# Nanobody mutations against a Ferrimonas carbohydrate binding domain

The target is a carbohydrate binding domain-containing protein from Ferrimonas.

Target sequence: MPSGWSTSSFNQGGVEYGWSQARKTVSIHIDPQSPNDARWQQRVVVNPNTRYRLSGWIRVQKTTPTIDLLDVGANLSVLESLPELGSFTHTEPMLGSQGWRYRQVTFDTGERTWITIALRLGMYAGQTTGSAWFRSVQLTELE

Starting nanobody, numbered sequentially along the chain: EVQLVESGGGLVQAGGSLRLSCVASGIKISEHNMAWYRQPPGNERDWVATILPGKTLYADSVKGRFTVSRDNAKNTLYLQMNSLEPEDTATYYCWDDLNVIWGQGTLVTVSS

The predicted pose of the binder on its target:
């Protein structure tokens, strides 16, 4: 288990969380018969009133939403509600089967001194099946 | 500790309206992405609606009939349900995405 990360899922069961120390890669595998919205998450310290970029690489295999909704898939997210500057708090989702793709999202912290970042397969409104892998996740302070 | 308490359920005739409330404690709802779900008798929980910054998403089955709103001063999430149909019969739950927690639910029964 990578240090500082925990897991959470909407439904109990049907999710296998993986970590490869050799590859520095975390994974989520959701049983086709047990759809879920699942994530690895970590609380991190940030500077208030500061712009950040959350970025990383995502790979997916046979990732299928249970209903056709926007924003469902494999993504990097900030779990807190961050309305400032009109930025989305998650990366563009990945579905189907795709090799490693770079994803990023920028946001402002407002008055917060900490946030919760997530490596997610699913989204609030939708559950998925299939597999996702995440690596090289970074939170970078911008100007 | 974080708690969500739903209320406002009851028995209503088809075509009628109800407003559900979810009072939160231990969090500021203005800082959380929240949702409503429902569990029809004998079935799994179904997504109803999600409230995000500047955006509200609805399941196709309720779009145009249900509206989510929040009152930050009262730390309360609302679900306004209009044009109710018998298939809307369920226990309704509010949910906080960050803490992965549910309320106890409030039962809505829509009769023919």
């Amino acid at each position: 288990m990578p240090s500082g990360w925990s897991t959470s899922s909407f439904n109990q069961g049907g999710v296998e969380y993986g970590w490869s120390q050799a590859r520095k890669t975390v994974s989520i595998h959701i049983d086709p018969q047990s759809p879920n919205d699942a994530r690895w998450q970590q609380r991190v310290v940030v500077n208030p009133n500061t712009r950040y970029r959350l970025s990383g690489w995502i790979r997916v295999q046979k990732t299928t939403p249970t209903i056709d909704l926007l924003d469902v898939g494999a993504n990097l997210s900030v779990l807190e509600s961050l309305p400032e500057l009109g930025s989305f708090t998650h990366t563009e989702p990945m579905l189907g089967s795709q090799g490693w793709r770079y994803r990023q999202v920028t946001f402002d912290t407002g008055e917060r001194t900490w946030i919760t970042i997530a490596l997610r397969l699913g989204m609030y409104a939708g559950q998925t099946t299939g597999s996702a892998w995440f690596r090289s996740v970074q939170l970078t302070e911008l100007e | 500790e974080v708690q969500l308490v739903e209320s406002g359920g009851g028995l209503v005739q088809a075509g009628g309206s109800l407003r559900l409330s979810c009072v939160a404690s231990g969090i500021k709802i203005s800082e959380h992405n929240m949702a409503w779900y429902r569990q029809p008798p004998g079935n799994e929980r179904d997504w109803v609606a999600t409230i995000l910054p500047g955006k509200t998403l609805y399941a196709d089955s309720v779009k145009g009939r249900f509206t989510v709103s929040r009152d930050n001063a009262k730390n309360t999430l609302y679900l306004q349900m209009n044009s109710l149909e018998p298939e809307d019969t369920a226990t309704y739950y509010c949910w906080d995405d960050l803490n992965v927690i549910w309320g106890q639910g409030t039962l809505v029964t829509v009769s023919s």

All structures and binding changes here are computed predictions, not laboratory measurements.

## Near the target's Phe10

In round 1, W95L replaces the binder's Trp95, a CDR3 residue resting on the target's Phe10. How does this change predicted binding?

It boosts it greatly, and this variant becomes the incumbent. Leu95 keeps Phe10 and adds the target's Ala125. The binder's Asp97 gains a hydrogen bond to the backbone of target Tyr124 but loses its salt bridge to Arg39. The smaller hydrophobic side chain probably lets the loop settle more comfortably.

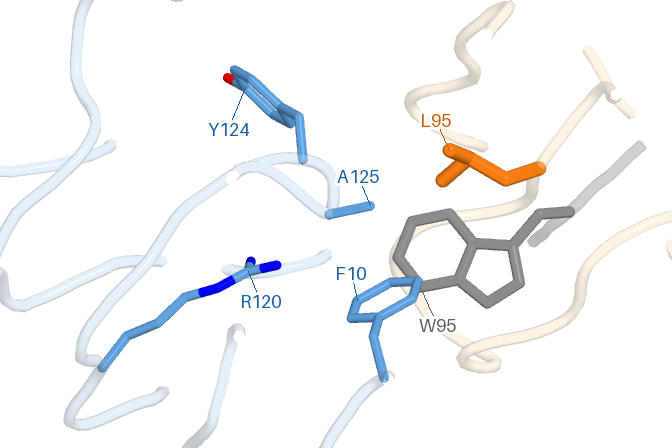
W95L beside the target's Phe10, Tyr124 and Ala125, with the old side chain gray, the new one orange and target residues blue. In every panel, a dashed line is a polar contact in that particular model; the text follows the consensus of the predictions, so the two can differ.

Round 2 tries N33K/K55R/L95P. The binder's Asn33 (CDR1) hydrogen-bonds to target Ser81 and touches Tyr124, Lys55 (CDR2) lies on Phe88, and Leu95 meets Phe10 and Ala125. Do these mutations make the predicted association less stable?

Yes, far less, and no reliable complex emerges. Lysine may crowd a polar contact, or proline may distort CDR3, but the effects cannot be separated.

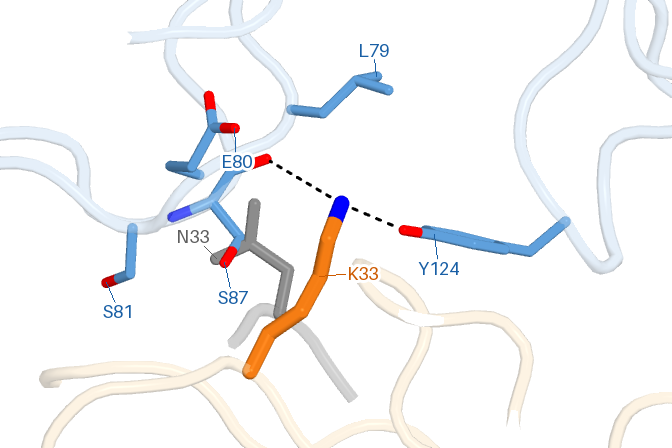
N33K near the target's Glu80, Ser81 and Tyr124.

## The CDR2 face

Round 3 makes T50F in CDR2, where the binder's threonine touches target Tyr124. How does the variant stack up against the incumbent on predicted binding?

It falls behind. Phe50 reaches the target's Leu69 as well as Tyr124, but the binder's Lys55 loses Phe88. A rigid ring may be too bulky here, shifting the rest of the loop.

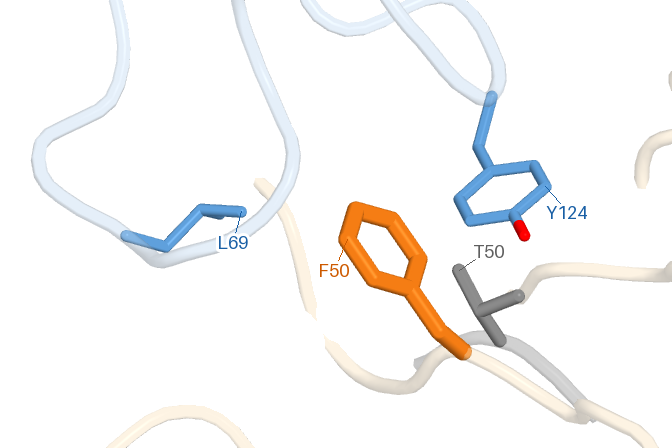
T50F with the target's Leu69 and Tyr124.

Round 4 introduces G54S at a CDR2 glycine that only grazes the target's Glu84. What happens to modelled binding?

It erodes sharply. Ser54 touches target Gly86 and hydrogen-bonds to its backbone, while the binder's Trp47 loses target Ile67. These contacts hardly explain so large a drop. The turn may need a backbone shape that glycine adopts most easily.

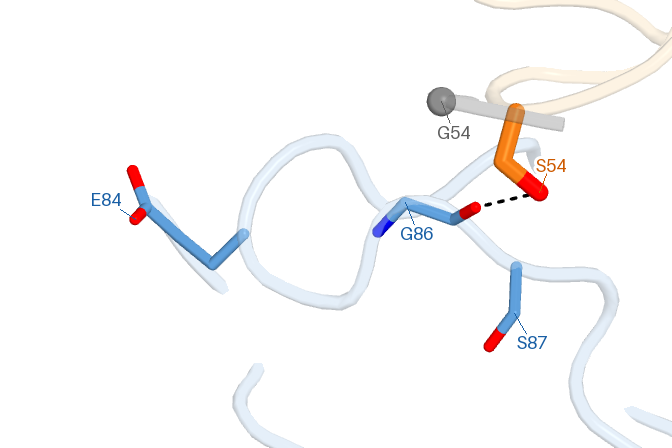
G54S near the target's Glu84, Gly86 and Ser87.

Round 5 returns to the binder's Thr50, against target Tyr124, with T50I. Is the computed association less stable?

No, it is more stable, and this becomes the incumbent. Ile50 touches both Leu69 and Tyr124 on the target, and the framework's Trp47 gains a hydrogen bond to the backbone of target Asp68. Phenylalanine reaches the same residues, so shape probably decides: isoleucine keeps threonine's branching and adds hydrophobic surface without a ring's bulk.

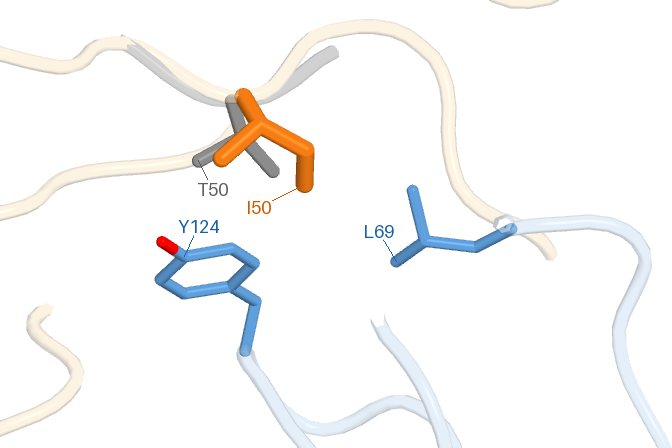
T50I with the target's Leu69 and Tyr124.

Round 6 tests K55R alone, changing the binder lysine that lies on target Phe88. Where does it stand against the incumbent on expected binding?

It trails. Arg55 finds no lasting partner, and the binder's Trp47 stops resting against target Asp68. The charge is unchanged, which suggests that lysine's slim chain suits the Phe88 ring better than arginine's broad tip.

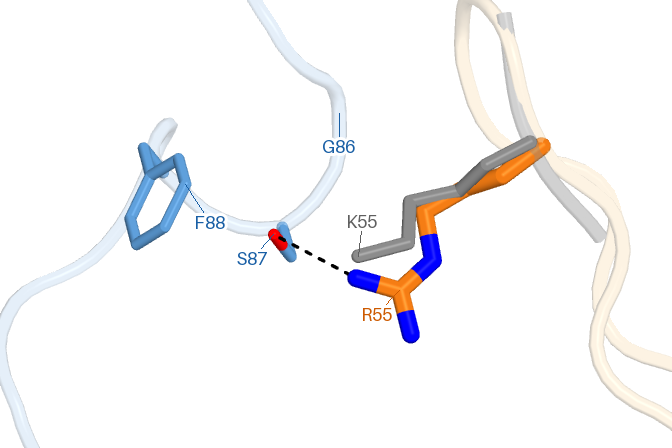
K55R near the target's Gly86, Ser87 and Phe88.

Round 7 combines E31D/L52R/L95I. The binder's Glu31 (CDR1) shares a backbone hydrogen bond with target Ser81, Leu52 (CDR2) touches Phe88 and Tyr124, and Leu95 touches Phe10 and Ala125. How does predicted binding respond?

It drops steeply, leaving the binder's placement uncertain. Putting a charged arginine against aromatic rings that leucine covered is a plausible cause, though this round isolates nothing.

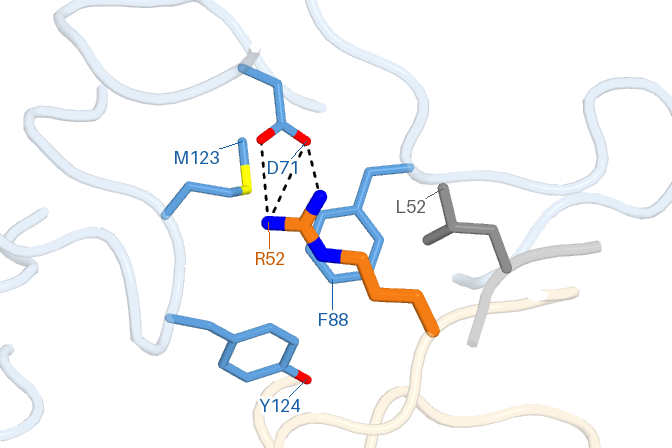
L52R among the target's Asp71, Phe88, Met123 and Tyr124.

## CDR3 and the target's arginines

Round 8 makes N33H/L95W/V100F. The binder's Asn33 hydrogen-bonds to target Ser81 and touches Tyr124, Leu95 meets Phe10 and Ala125, and Val100 (CDR3) also meets Phe10. Does the modelled complex become less stable?

Yes, by a wide margin. Phe100 spreads over the target's Ser8, Ser9, Phe10, Asp37 and Arg39, and Trp95 keeps leucine's partners. However, His33 lacks the Ser81 hydrogen bond, and the framework's Tyr37 and Trp47 lose theirs to target Gly126 and Asp68. Round 1 makes the restored tryptophan a suspect, and broader contact evidently need not mean a better fit.

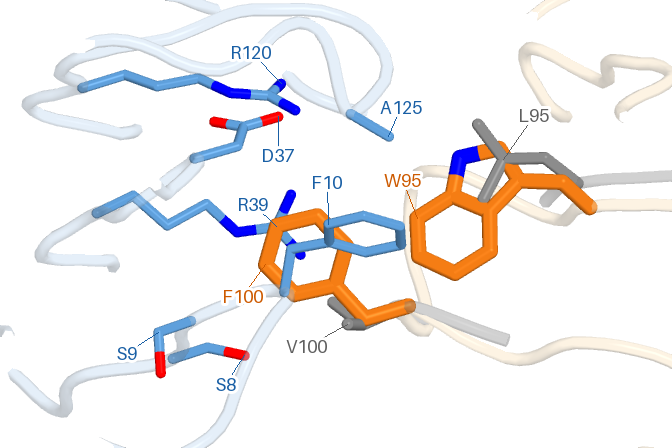
V100F and L95W near the target's Ser8, Phe10, Asp37, Arg39 and Ala125.

Round 9 applies L98G in CDR3. The binder's leucine lies against target Leu79 and Glu80, and its backbone hydrogen-bonds to Arg39. How does the variant compare with the incumbent on predicted binding?

It is far behind, with no dependable binding arrangement. Glycine removes the hydrophobic side chain and probably loosens the backbone that faces Arg39.

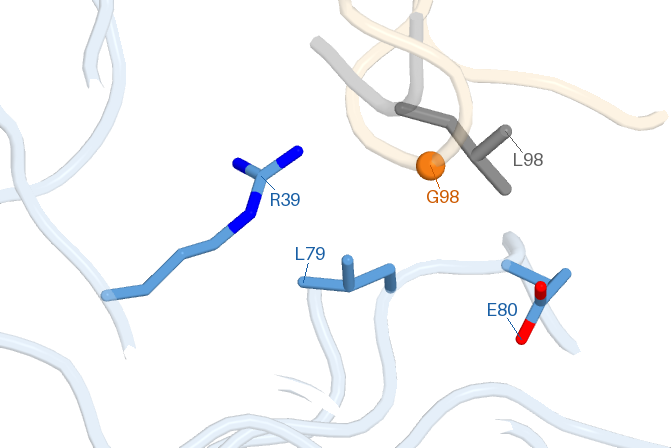
L98G with the target's Arg39, Leu79 and Glu80.

Round 10 tries L52T/D97G/V100I. The binder's Leu52 touches target Phe88 and Tyr124, and Val100 touches Phe10. Its Asp97, though near the target's like-charged Asp37, forms a salt bridge with Arg120 and hydrogen bonds with Arg39 and Tyr124. What does this set do to computed binding?

It erodes it severely, and the complex cannot be placed with confidence. Losing the well-connected aspartate is a likely reason, but the other mutations may contribute.

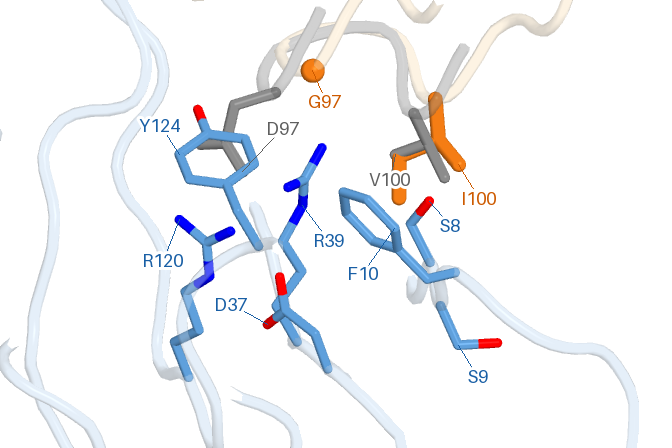
D97G and V100I near the target's Phe10, Asp37, Arg39, Arg120 and Tyr124.

## Around the target's Ser81

Round 11 tests E31D alone, at the CDR1 residue whose backbone bonds to that of target Ser81. Is the predicted association less stable?

No, stability is about the same, and the incumbent stays. Asp31 keeps that bond and adds a salt bridge and a backbone hydrogen bond to target Arg112. Water may compete for these contacts, leaving little net gain.

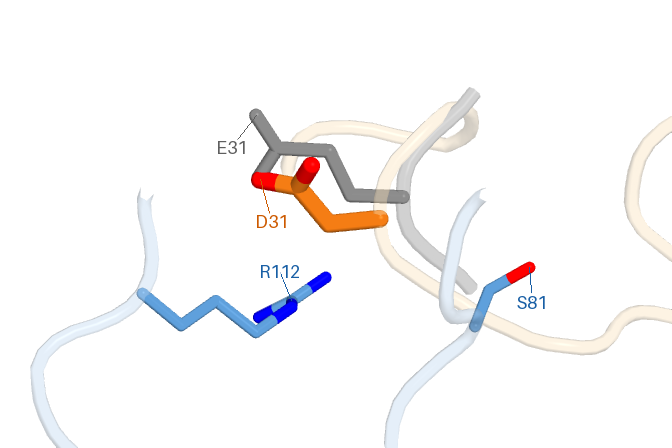
E31D with the target's Ser81 and Arg112.

Round 12 makes H32S, where the binder's CDR1 histidine just brushes target Ser81. How does it measure up to the incumbent on modelled binding?

It is roughly level and is not kept. Ser32 is equally peripheral, so this side chain probably matters little. The framework's Trp102 loses target Phe10 at no evident cost.

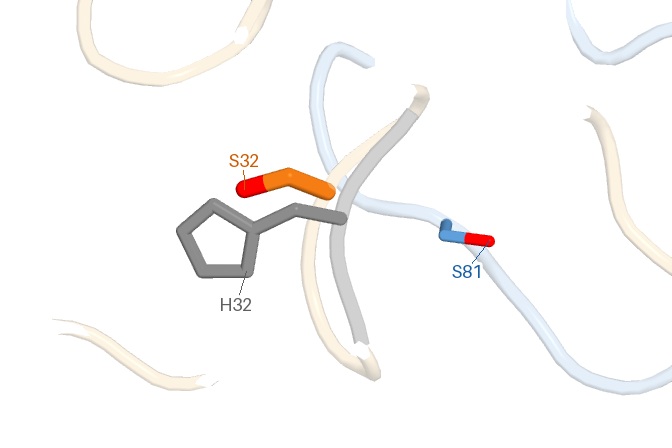
H32S beside the target's Ser81.

Round 13 combines E31D/H32S/P53W. The binder's Glu31 bonds to the backbone of target Ser81, His32 skims that residue, and Pro53 (CDR2) rests on it. How does expected binding change?

It improves, and all three mutations pass into the new incumbent. Trp53 lies against the target's Leu82 and Pro83 and hydrogen-bonds through its backbone to Ser81. Asp31 pairs with target Arg112, Ser32 stays marginal, and Leu95 gains Tyr124. Since the CDR1 mutations are each neutral alone, P53W probably drives the gain, supplying both a broad ring and the backbone NH that proline lacks.

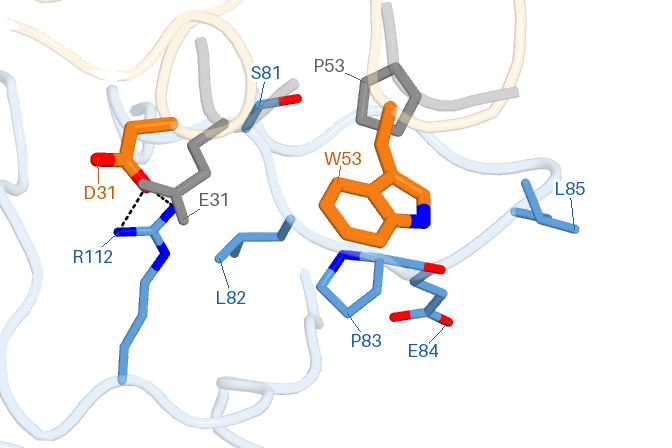
P53W and E31D near the target's Ser81, Leu82, Pro83 and Arg112.

## Around the target's Tyr124

Round 14 tries I50Q/G54V/L95I. The binder's Ile50 touches target Leu69 and Tyr124, Gly54 has no consistent partner, and Leu95 touches Phe10, Tyr124 and Ala125. Does the computed association weaken?

Yes, drastically, and no credible complex results. Glutamine brings polarity to a hydrophobic contact, valine may strain the turn, and isoleucine branches differently from leucine. Any of them could be responsible.

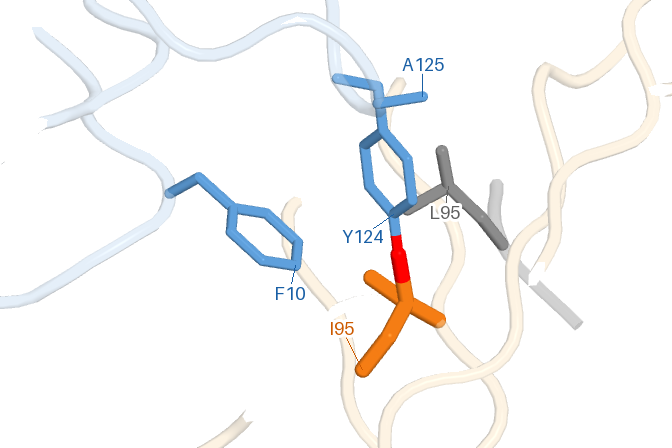
L95I with the target's Phe10, Tyr124 and Ala125.

Round 15 makes I50T/W53A/L95W. The binder's Ile50 meets target Leu69 and Tyr124, Trp53 engages Ser81, Leu82 and Pro83, and Leu95 meets Phe10, Tyr124 and Ala125. How does this variant rank against the incumbent on predicted binding?

It lands far behind. Thr50 keeps only Tyr124, Ala53 only Ser81, and Trp95 only Phe10. The binder's Asp97 regains its salt bridge to target Arg39, but that apparently cannot offset the lost packing. Blame may be shared, as two earlier gains are directly reversed.

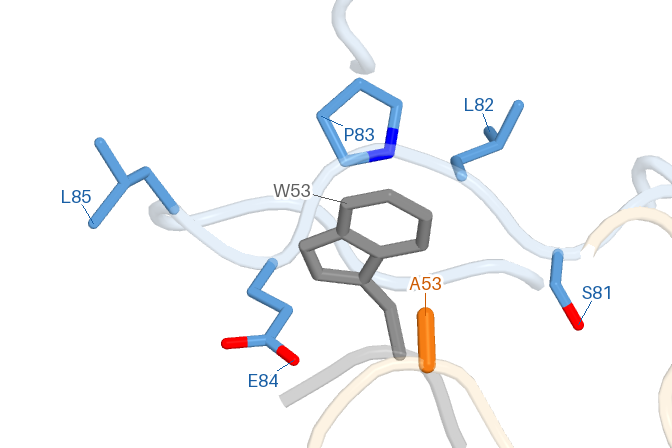
W53A near the target's Ser81, Leu82 and Pro83.

Round 16 applies L95E to the binder leucine lying against target Phe10, Tyr124 and Ala125. What is the effect on modelled binding?

It falls sharply, with no trustworthy placement of the binder. Burying a carboxylate among these largely nonpolar groups is probably too costly.

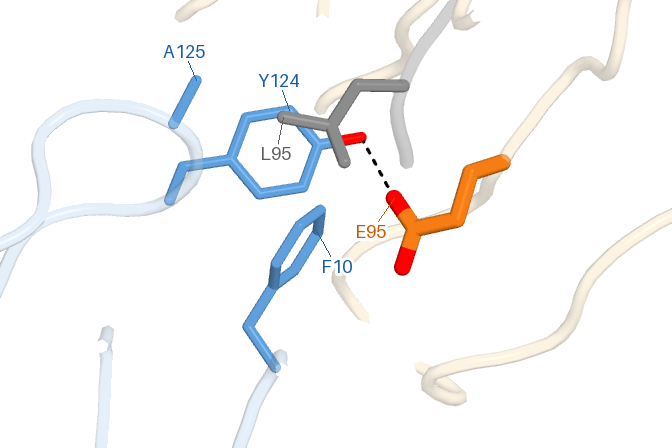
L95E with the target's Phe10, Tyr124 and Ala125.

## What this target wants

The best design comes from round 13 and carries E31D/H32S/T50I/P53W/W95L. Its interface is confidently modelled, and its predicted binding is far better than the starting nanobody's.

Its sequence is: EVQLVESGGGLVQAGGSLRLSCVASGIKISDSNMAWYRQPPGNERDWVAIILWGKTLYADSVKGRFTVSRDNAKNTLYLQMNSLEPEDTATYYCLDDLNVIWGQGTLVTVSS

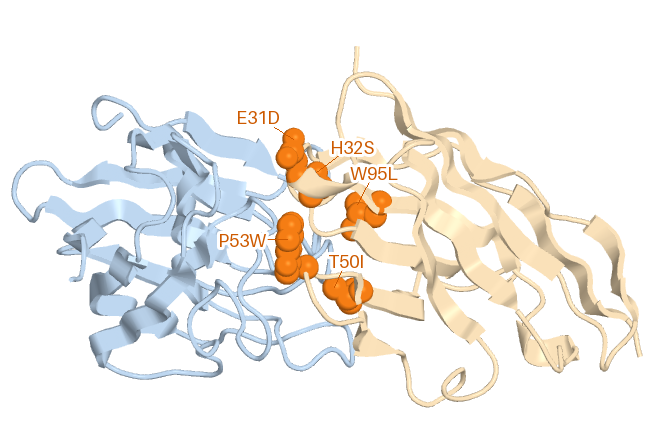
The whole final complex, with the target pale blue, the binder pale orange and side chains that differ from the start as orange spheres.

The predictions favor medium-sized aliphatic side chains around the target's Tyr124: leucine at binder position 95, also facing Phe10 and Ala125, and isoleucine at 50, also facing Leu69. They favor leucine at 98 against target Leu79, glycine at 54, lysine at 55 over Phe88, and probably tryptophan at 53 over Leu82 and Pro83.

The binder's Asn33, Leu52, Asp97 and Val100 seem worth keeping, although they change only in combinations. Its framework residues Tyr37 and Trp47 supply hydrogen bonds to the target's backbone but are never mutated. Positions 31 and 32 tolerate the changes tried.

The predictions disfavor large rings at 50 or 95, a negative charge at 95, arginine at 55, a side chain at 54 and the loss of one at 98. An extra hydrogen bond or salt bridge is not enough on its own, and this target appears to reward well-fitted hydrophobic packing most.